# Mutating an antibody Fv against ribosomal protein S5

The target is the 30S ribosomal protein S5 from Paracoccus, possibly just one domain of it.

Target sequence: MTGIPDFTISKLTVIDGQPNTRGNRLLASFNLNMPITAVTGCVLIEKAEGIVAAYGPTGKTPGGHKASANITDPVLARAVTRRAAVIYGAFTGREMSDE

Starting Fv, with each chain numbered sequentially: VH: QVQLVQSGAEVRKPGASVKVSCKASGDTLTNVIISWVRQAPGQGLEWMGGIFPVYEATNYAQAFQGRVTITANESTSTAYMELSSLRSEDTAIYYCARRTTKPLYFAYWGAGTLVTVSS VL: DIQMTQSPSTLSASIGDRVTITCRASEGVSDDLAWYQQKPGKAPKLLIYKGDKLQSGAPSRFSGSGSGTDFTLTISSLQPDDFATYYCQQNYSPPLTFGGGTKLEIK

Nothing here comes from a lab measurement: the structures and the effects of the mutations are all computed predictions.

## Round 1: heavy-chain position 55

With phenylalanine in place of heavy-chain Tyr55, in CDR-H2, predicted binding moves neither up nor down. The mutation removes only a hydroxyl, and the model cannot place the antibody reliably with either ring. The starting sequence remains the working design.

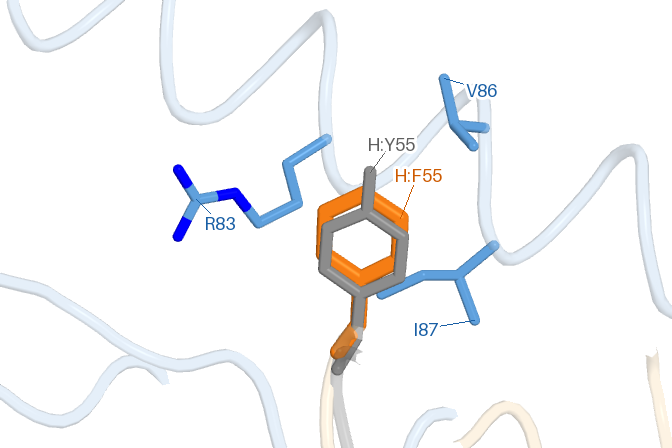
Phenylalanine in place of heavy-chain Tyr55 near target Arg83, Val86 and Ile87, with the old binder laid onto the new pose (old side chain gray, new one orange, target residues blue). The close-ups each come from a single predicted structure, whose polar contacts are dashed; a bond that most other predictions lack is treated as absent in the text.

## Round 2: heavy-chain position 102

The variant with threonine in place of heavy-chain Lys102, in CDR-H3, is predicted to bind less tightly than the working design. Losing a long, positively charged side chain may matter, but neither version docks convincingly, so contacts cannot explain the result. Lys102 stays.

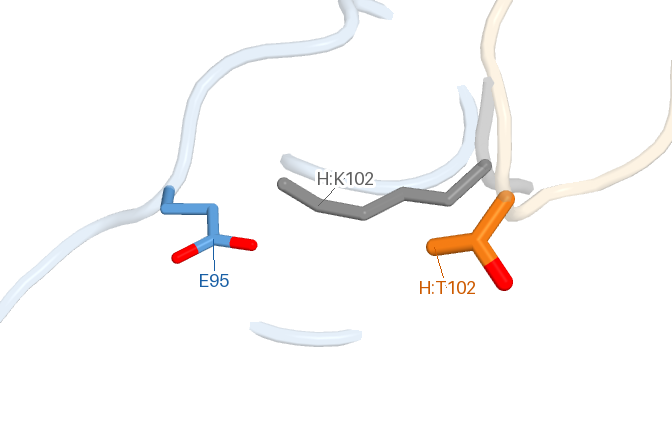
Threonine in place of heavy-chain Lys102, shown with target Glu95.

## Round 3: heavy-chain positions 59 and 104

Serine in place of heavy-chain Asn59, together with arginine in place of heavy-chain Leu104, boosts predicted binding. A well-defined complex now emerges. Ser59, in CDR-H2, rests against target Val14 and Phe91. Arg104, in CDR-H3, lies along target Gly93 and hydrogen-bonds to its backbone, which a leucine side chain cannot do. We cannot divide the credit between the mutations, and both enter the working design.

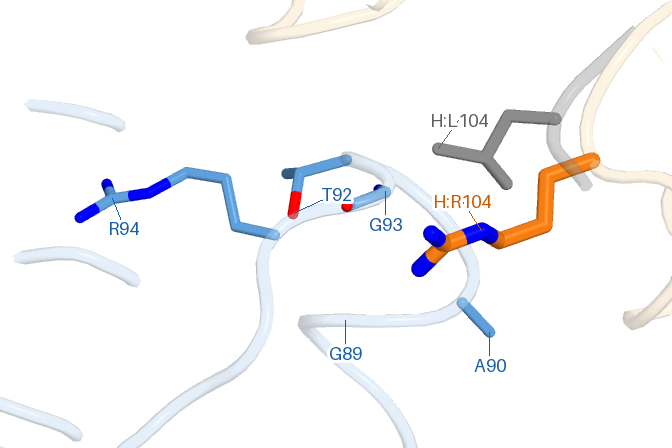
Arginine in place of heavy-chain Leu104, with target Gly89, Ala90, Thr92, Gly93 and Arg94.

## Round 4: heavy-chain position 58

Given valine in place of heavy-chain Thr58, the antibody is expected to bind more strongly than the working design. This CDR-H2 residue already makes backbone-to-backbone hydrogen bonds with target Leu12 and Val14. Valine keeps them and adds contact with target Thr13. It has nearly threonine's shape, with a methyl replacing the hydroxyl, so the gain plausibly comes from better nonpolar packing beside the paired backbones. Val58 is carried forward.

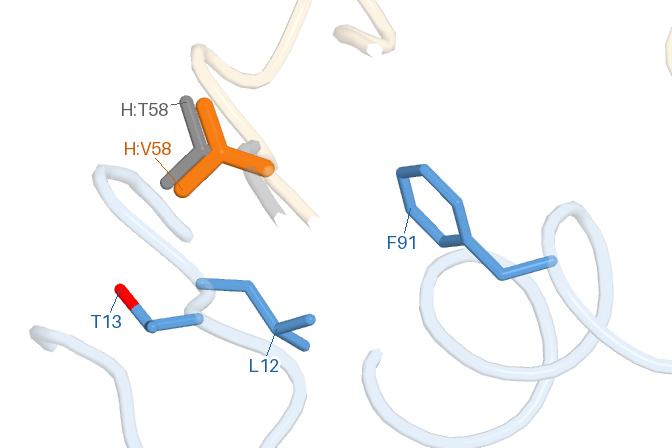
Valine in place of heavy-chain Thr58, with target Leu12, Thr13 and Phe91.

## Round 5: heavy-chain positions 59 and 99

With leucine in place of heavy-chain Ser59 and glutamine in place of heavy-chain Arg99, modelled binding moves downward. Leucine meets the same target residues as serine, Val14 and Phe91. In CDR-H3, Arg99 hydrogen-bonds to the backbone of target Ala90, whereas the shorter glutamine only grazes that residue.

Light-chain Tyr92 also loses its backbone hydrogen bonds to target Thr92 and Gly93. New contacts, including a salt bridge from heavy-chain Lys102 to target Glu95, apparently fail to compensate. Either mutation could be responsible, and neither is kept.

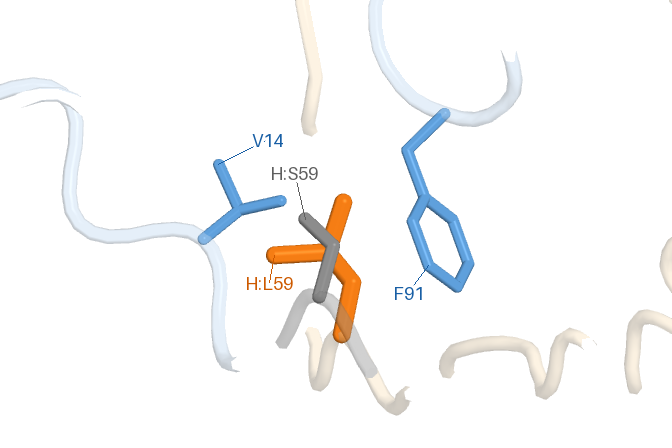
Leucine in place of heavy-chain Ser59, with target Val14 and Phe91.

## Round 6: heavy-chain position 57 and light-chain position 94

The variant with methionine in place of heavy-chain Ala57 and leucine in place of light-chain Pro94 is predicted to bind far less tightly. In the working design, Ala57 in CDR-H2 sits against target Leu12 and Phe91, and Pro94 in CDR-L3 also touches that phenylalanine. After the mutations, the model no longer settles on a complex. Crowding around target Phe91 is a reasonable guess, though we cannot say which side chain causes it. Both are dropped.

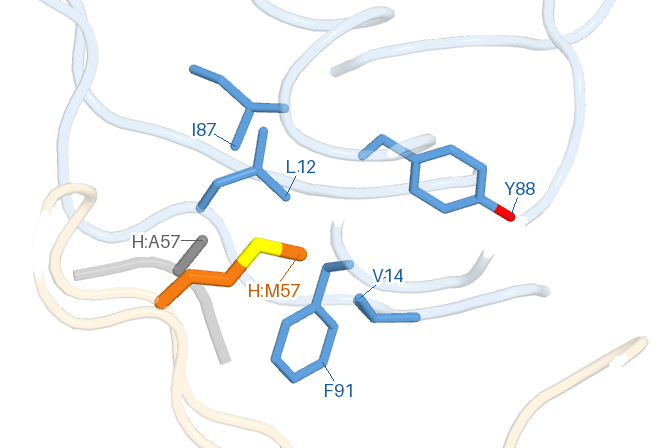
Methionine in place of heavy-chain Ala57, with target Leu12, Val14, Ile87, Tyr88 and Phe91.

## Round 7: light-chain position 29

Isoleucine in place of light-chain Val29 leaves predicted binding essentially as it was. Neither residue makes lasting contact with the target from this CDR-L1 position, so the extra carbon has little to act on. Val29 stays.

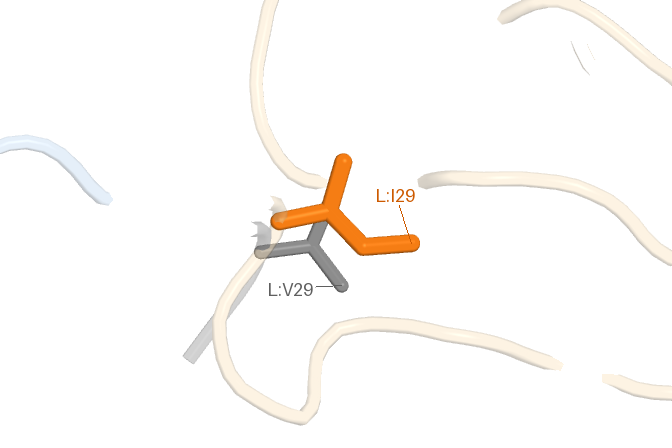
Isoleucine in place of light-chain Val29, with no target residue near enough to draw.

## Round 8: heavy-chain position 33

With valine in place of heavy-chain Ile33, the antibody is expected to bind much less strongly. Ile33, in CDR-H1, leans on target Phe91, and with valine the docking becomes uncertain. The difference is again a single carbon, but here it lies in the interface, where the shorter side chain probably leaves a gap beside the aromatic ring. Ile33 is retained.

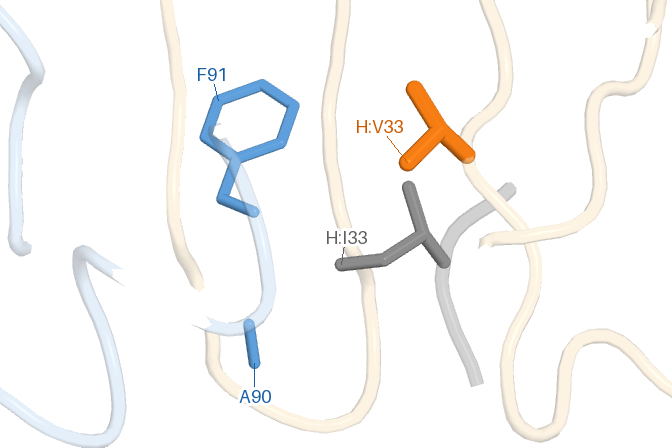
Valine in place of heavy-chain Ile33, with target Ala90 and Phe91.

## Round 9: light-chain position 93

After putting asparagine in place of light-chain Ser93, predicted binding holds about level. The CDR-L3 serine only brushes target Phe91 and Thr92, while asparagine forms a hydrogen bond to that threonine. The new bond may simply replace one to water, for little net gain. The working design keeps Ser93.

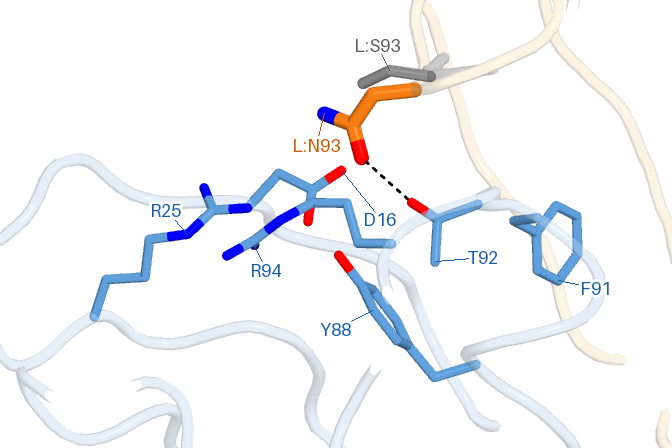
Asparagine in place of light-chain Ser93, with target Asp16, Arg25, Tyr88, Phe91, Thr92 and Arg94.

## Round 10: heavy-chain position 59

The variant with isoleucine in place of heavy-chain Ser59 binds far less tightly in the prediction. Isoleucine still touches target Val14 and Phe91, but contacts rearrange around it. Heavy-chain Glu56 trades packing against target Lys11 for a backbone hydrogen bond, and light-chain Tyr92 loses its backbone bond to target Thr92.

Because this mutation comes alone, it tells us more than the leucine of round 5. I infer that the site, despite its hydrophobic neighbors, has little room for a larger side chain. Ser59 stays.

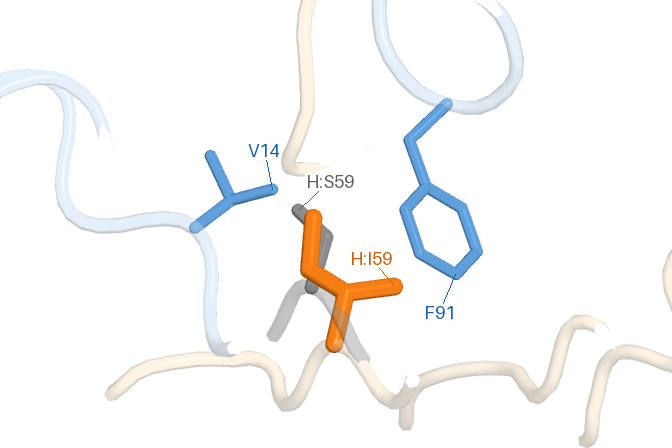
Isoleucine in place of heavy-chain Ser59, with target Val14 and Phe91.

## Round 11: light-chain position 92

Glutamate in place of light-chain Tyr92 sharply reduces predicted binding. The CDR-L3 tyrosine lies against target Gly93 and Arg94, and its backbone hydrogen-bonds to target Thr92 and Gly93. Glutamate keeps only a glancing contact with target Thr92 and forms no salt bridge with the arginine.

Heavy-chain Arg99 also moves its hydrogen bond from target Ala90 to Phe91. The broad ring probably helps seat the light-chain loop in a way that a flexible carboxylate cannot. Tyr92 is retained.

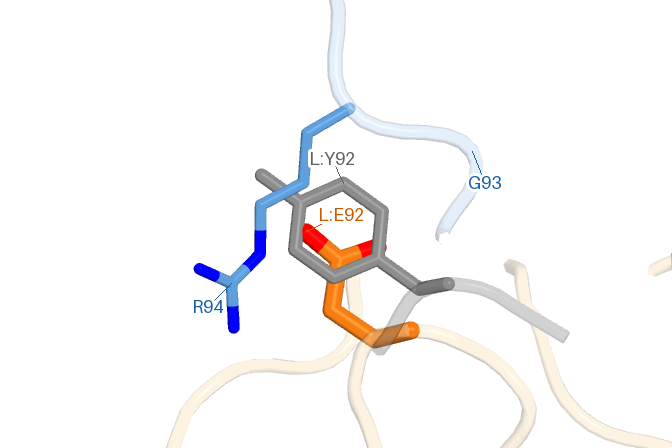
Glutamate in place of light-chain Tyr92, with target Gly93 and Arg94.

## Round 12: heavy-chain positions 52 and 55

With methionine in place of heavy-chain Phe52 and asparagine in place of heavy-chain Tyr55, the antibody is predicted to bind more strongly. Phe52 touches target Ile87, Ala90 and Phe91. Methionine keeps only the Phe91 contact, while heavy-chain Ile33 now reaches target Ala90. Asn55 preserves the tyrosine's backbone hydrogen bond with target Lys11 and its contact with target Ile87.

Heavy-chain Arg104 loses its packing against target Thr92, so the contacts offer no obvious reason for the gain. Perhaps CDR-H2 fits the target helix more comfortably without these bulky rings. Both mutations join the working design, their separate contributions unknown.

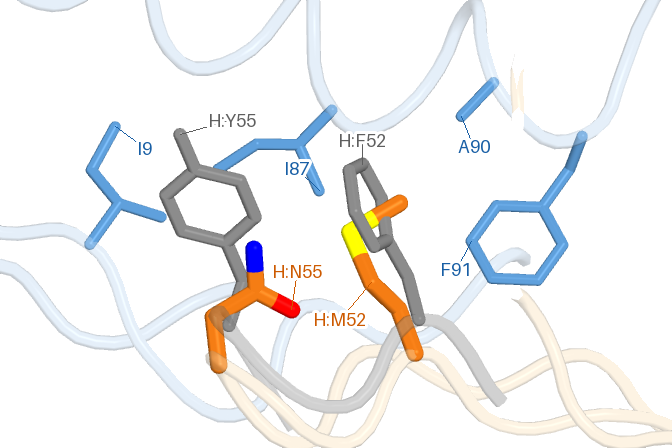
Methionine in place of heavy-chain Phe52 and asparagine in place of heavy-chain Tyr55, with target Ile9, Ile87, Ala90 and Phe91.

## Round 13: heavy-chain positions 56 and 59

With threonine in place of heavy-chain Glu56 and arginine in place of heavy-chain Ser59, modelled binding falls steeply. Glu56 rests against target Lys11, whereas threonine just skims target Leu12. Arg59 keeps the contacts with target Val14 and Phe91 and adds a salt bridge to target Asp16.

However, the antibody shifts on the target, breaking the hydrogen bonds from heavy-chain Asn55 and Arg99 to the backbone of target Lys11 and Ala90, respectively. That fits limited room at position 59, though the loss of Glu56 may contribute. Neither mutation is kept.

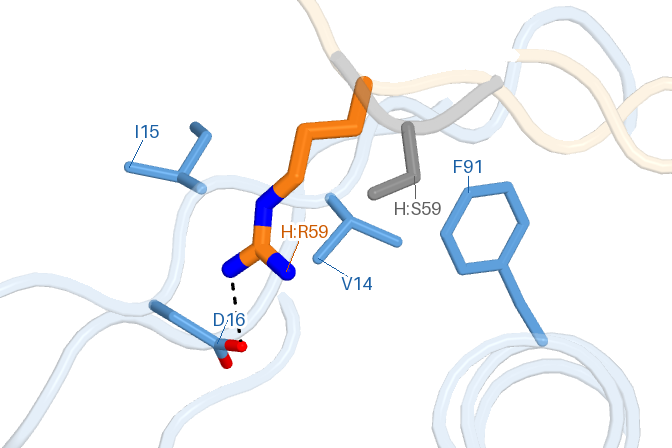
Arginine in place of heavy-chain Ser59, with target Val14, Ile15, Asp16 and Phe91.

## Round 14: heavy-chain positions 59 and 104

The variant with threonine in place of heavy-chain Ser59 and lysine in place of heavy-chain Arg104 is expected to bind far less tightly. Threonine retains serine's contacts. Arg104 by now only lightly touches target Gly89, Ala90, Thr92 and Gly93, while lysine settles against Gly93.

Heavy-chain Glu56 gains a salt bridge to target Lys11, but light-chain Tyr92 loses its backbone bonds to target Thr92 and Gly93. Even an extra methyl may be too much at position 59, or lysine may be a poor substitute for arginine's broad guanidinium group. Both mutations are discarded.

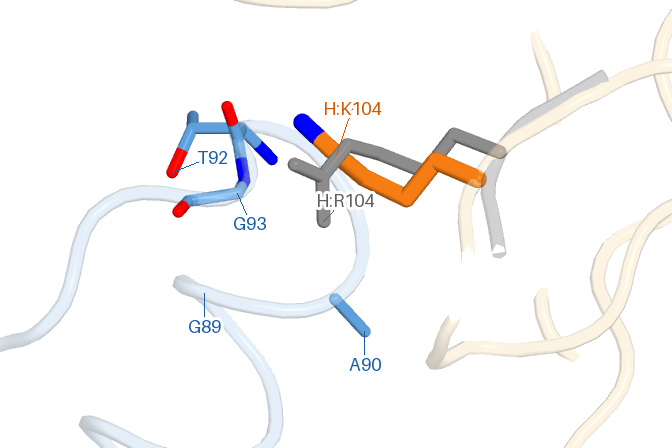
Lysine in place of heavy-chain Arg104, with target Gly89, Ala90, Thr92 and Gly93.

## Round 15: light-chain position 94

Glycine in place of light-chain Pro94 raises predicted binding. Proline touches target Phe91 but has no amide hydrogen to donate. Glycine has one, is more flexible, and makes a backbone-to-backbone hydrogen bond with target Thr92. The leucine of round 6 also has that hydrogen, so small size may matter too, although its companion mutation clouds the comparison.

Light-chain Tyr92 gives up its backbone bonds to the target, so these are evidently not indispensable. Meanwhile heavy-chain Met52 takes over the target Ile87 contact from Asn55, heavy-chain Lys102 pairs with target Glu95, and heavy-chain Arg104 bonds to the backbone of target Phe91. Gly94 is kept.

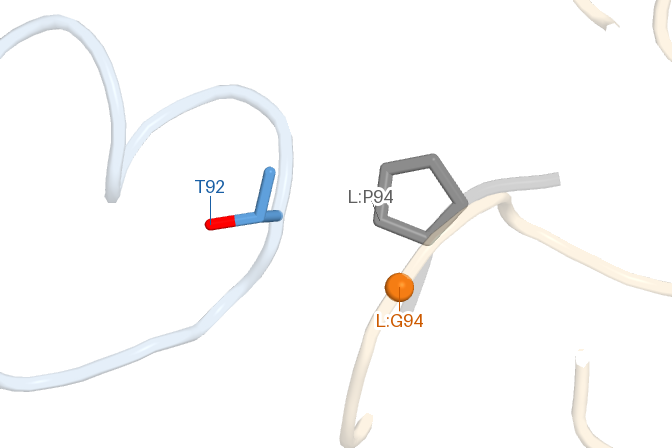
Glycine in place of light-chain Pro94 beside target Thr92, with the old binder laid onto the new pose.

## What the target wants from a binder

The best design overall comes from round 15. It carries heavy-chain Met52, Asn55, Val58, Ser59 and Arg104 with light-chain Gly94, has a confidently modelled interface, and is predicted to bind far better than the starting Fv.

Final sequence: VH: QVQLVQSGAEVRKPGASVKVSCKASGDTLTNVIISWVRQAPGQGLEWMGGIMPVNEAVSYAQAFQGRVTITANESTSTAYMELSSLRSEDTAIYYCARRTTKPRYFAYWGAGTLVTVSS VL: DIQMTQSPSTLSASIGDRVTITCRASEGVSDDLAWYQQKPGKAPKLLIYKGDKLQSGAPSRFSGSGSGTDFTLTISSLQPDDFATYYCQQNYSGPLTFGGGTKLEIK

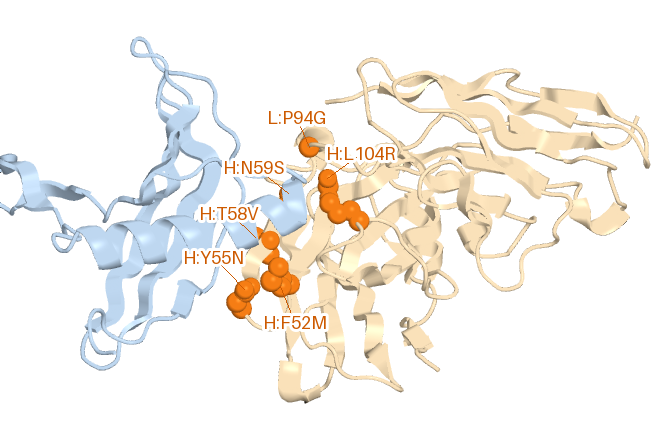
The whole final complex, with the target pale blue, the binder pale orange and the side chains that differ from the start as orange spheres.

The predictions favor a close fit around target Phe91, made by heavy-chain Ile33, Met52, Ala57 and Ser59. Position 33 wants isoleucine's full reach, position 52 accommodates a flexible nonpolar side chain, and positions 57 and 59 seem best kept small.

They also favor hydrogen bonds to the target's backbone. Heavy-chain Asn55 and Val58 pair with the target loop from Lys11 to Val14, with valine preferred over threonine at 58. Heavy-chain Arg99 and Arg104 reach the backbone of target Ala90 to Thr92, and glycine at light-chain 94 pairs with the same stretch. Heavy-chain Lys102 supplies a positive charge opposite target Glu95.

The predictions argue against enlarging heavy-chain Ser59, shortening heavy-chain Ile33 or putting glutamate in place of light-chain Tyr92. They also give little reason to pursue an extra hydrogen bond or salt bridge if it disturbs the fit around target Phe91.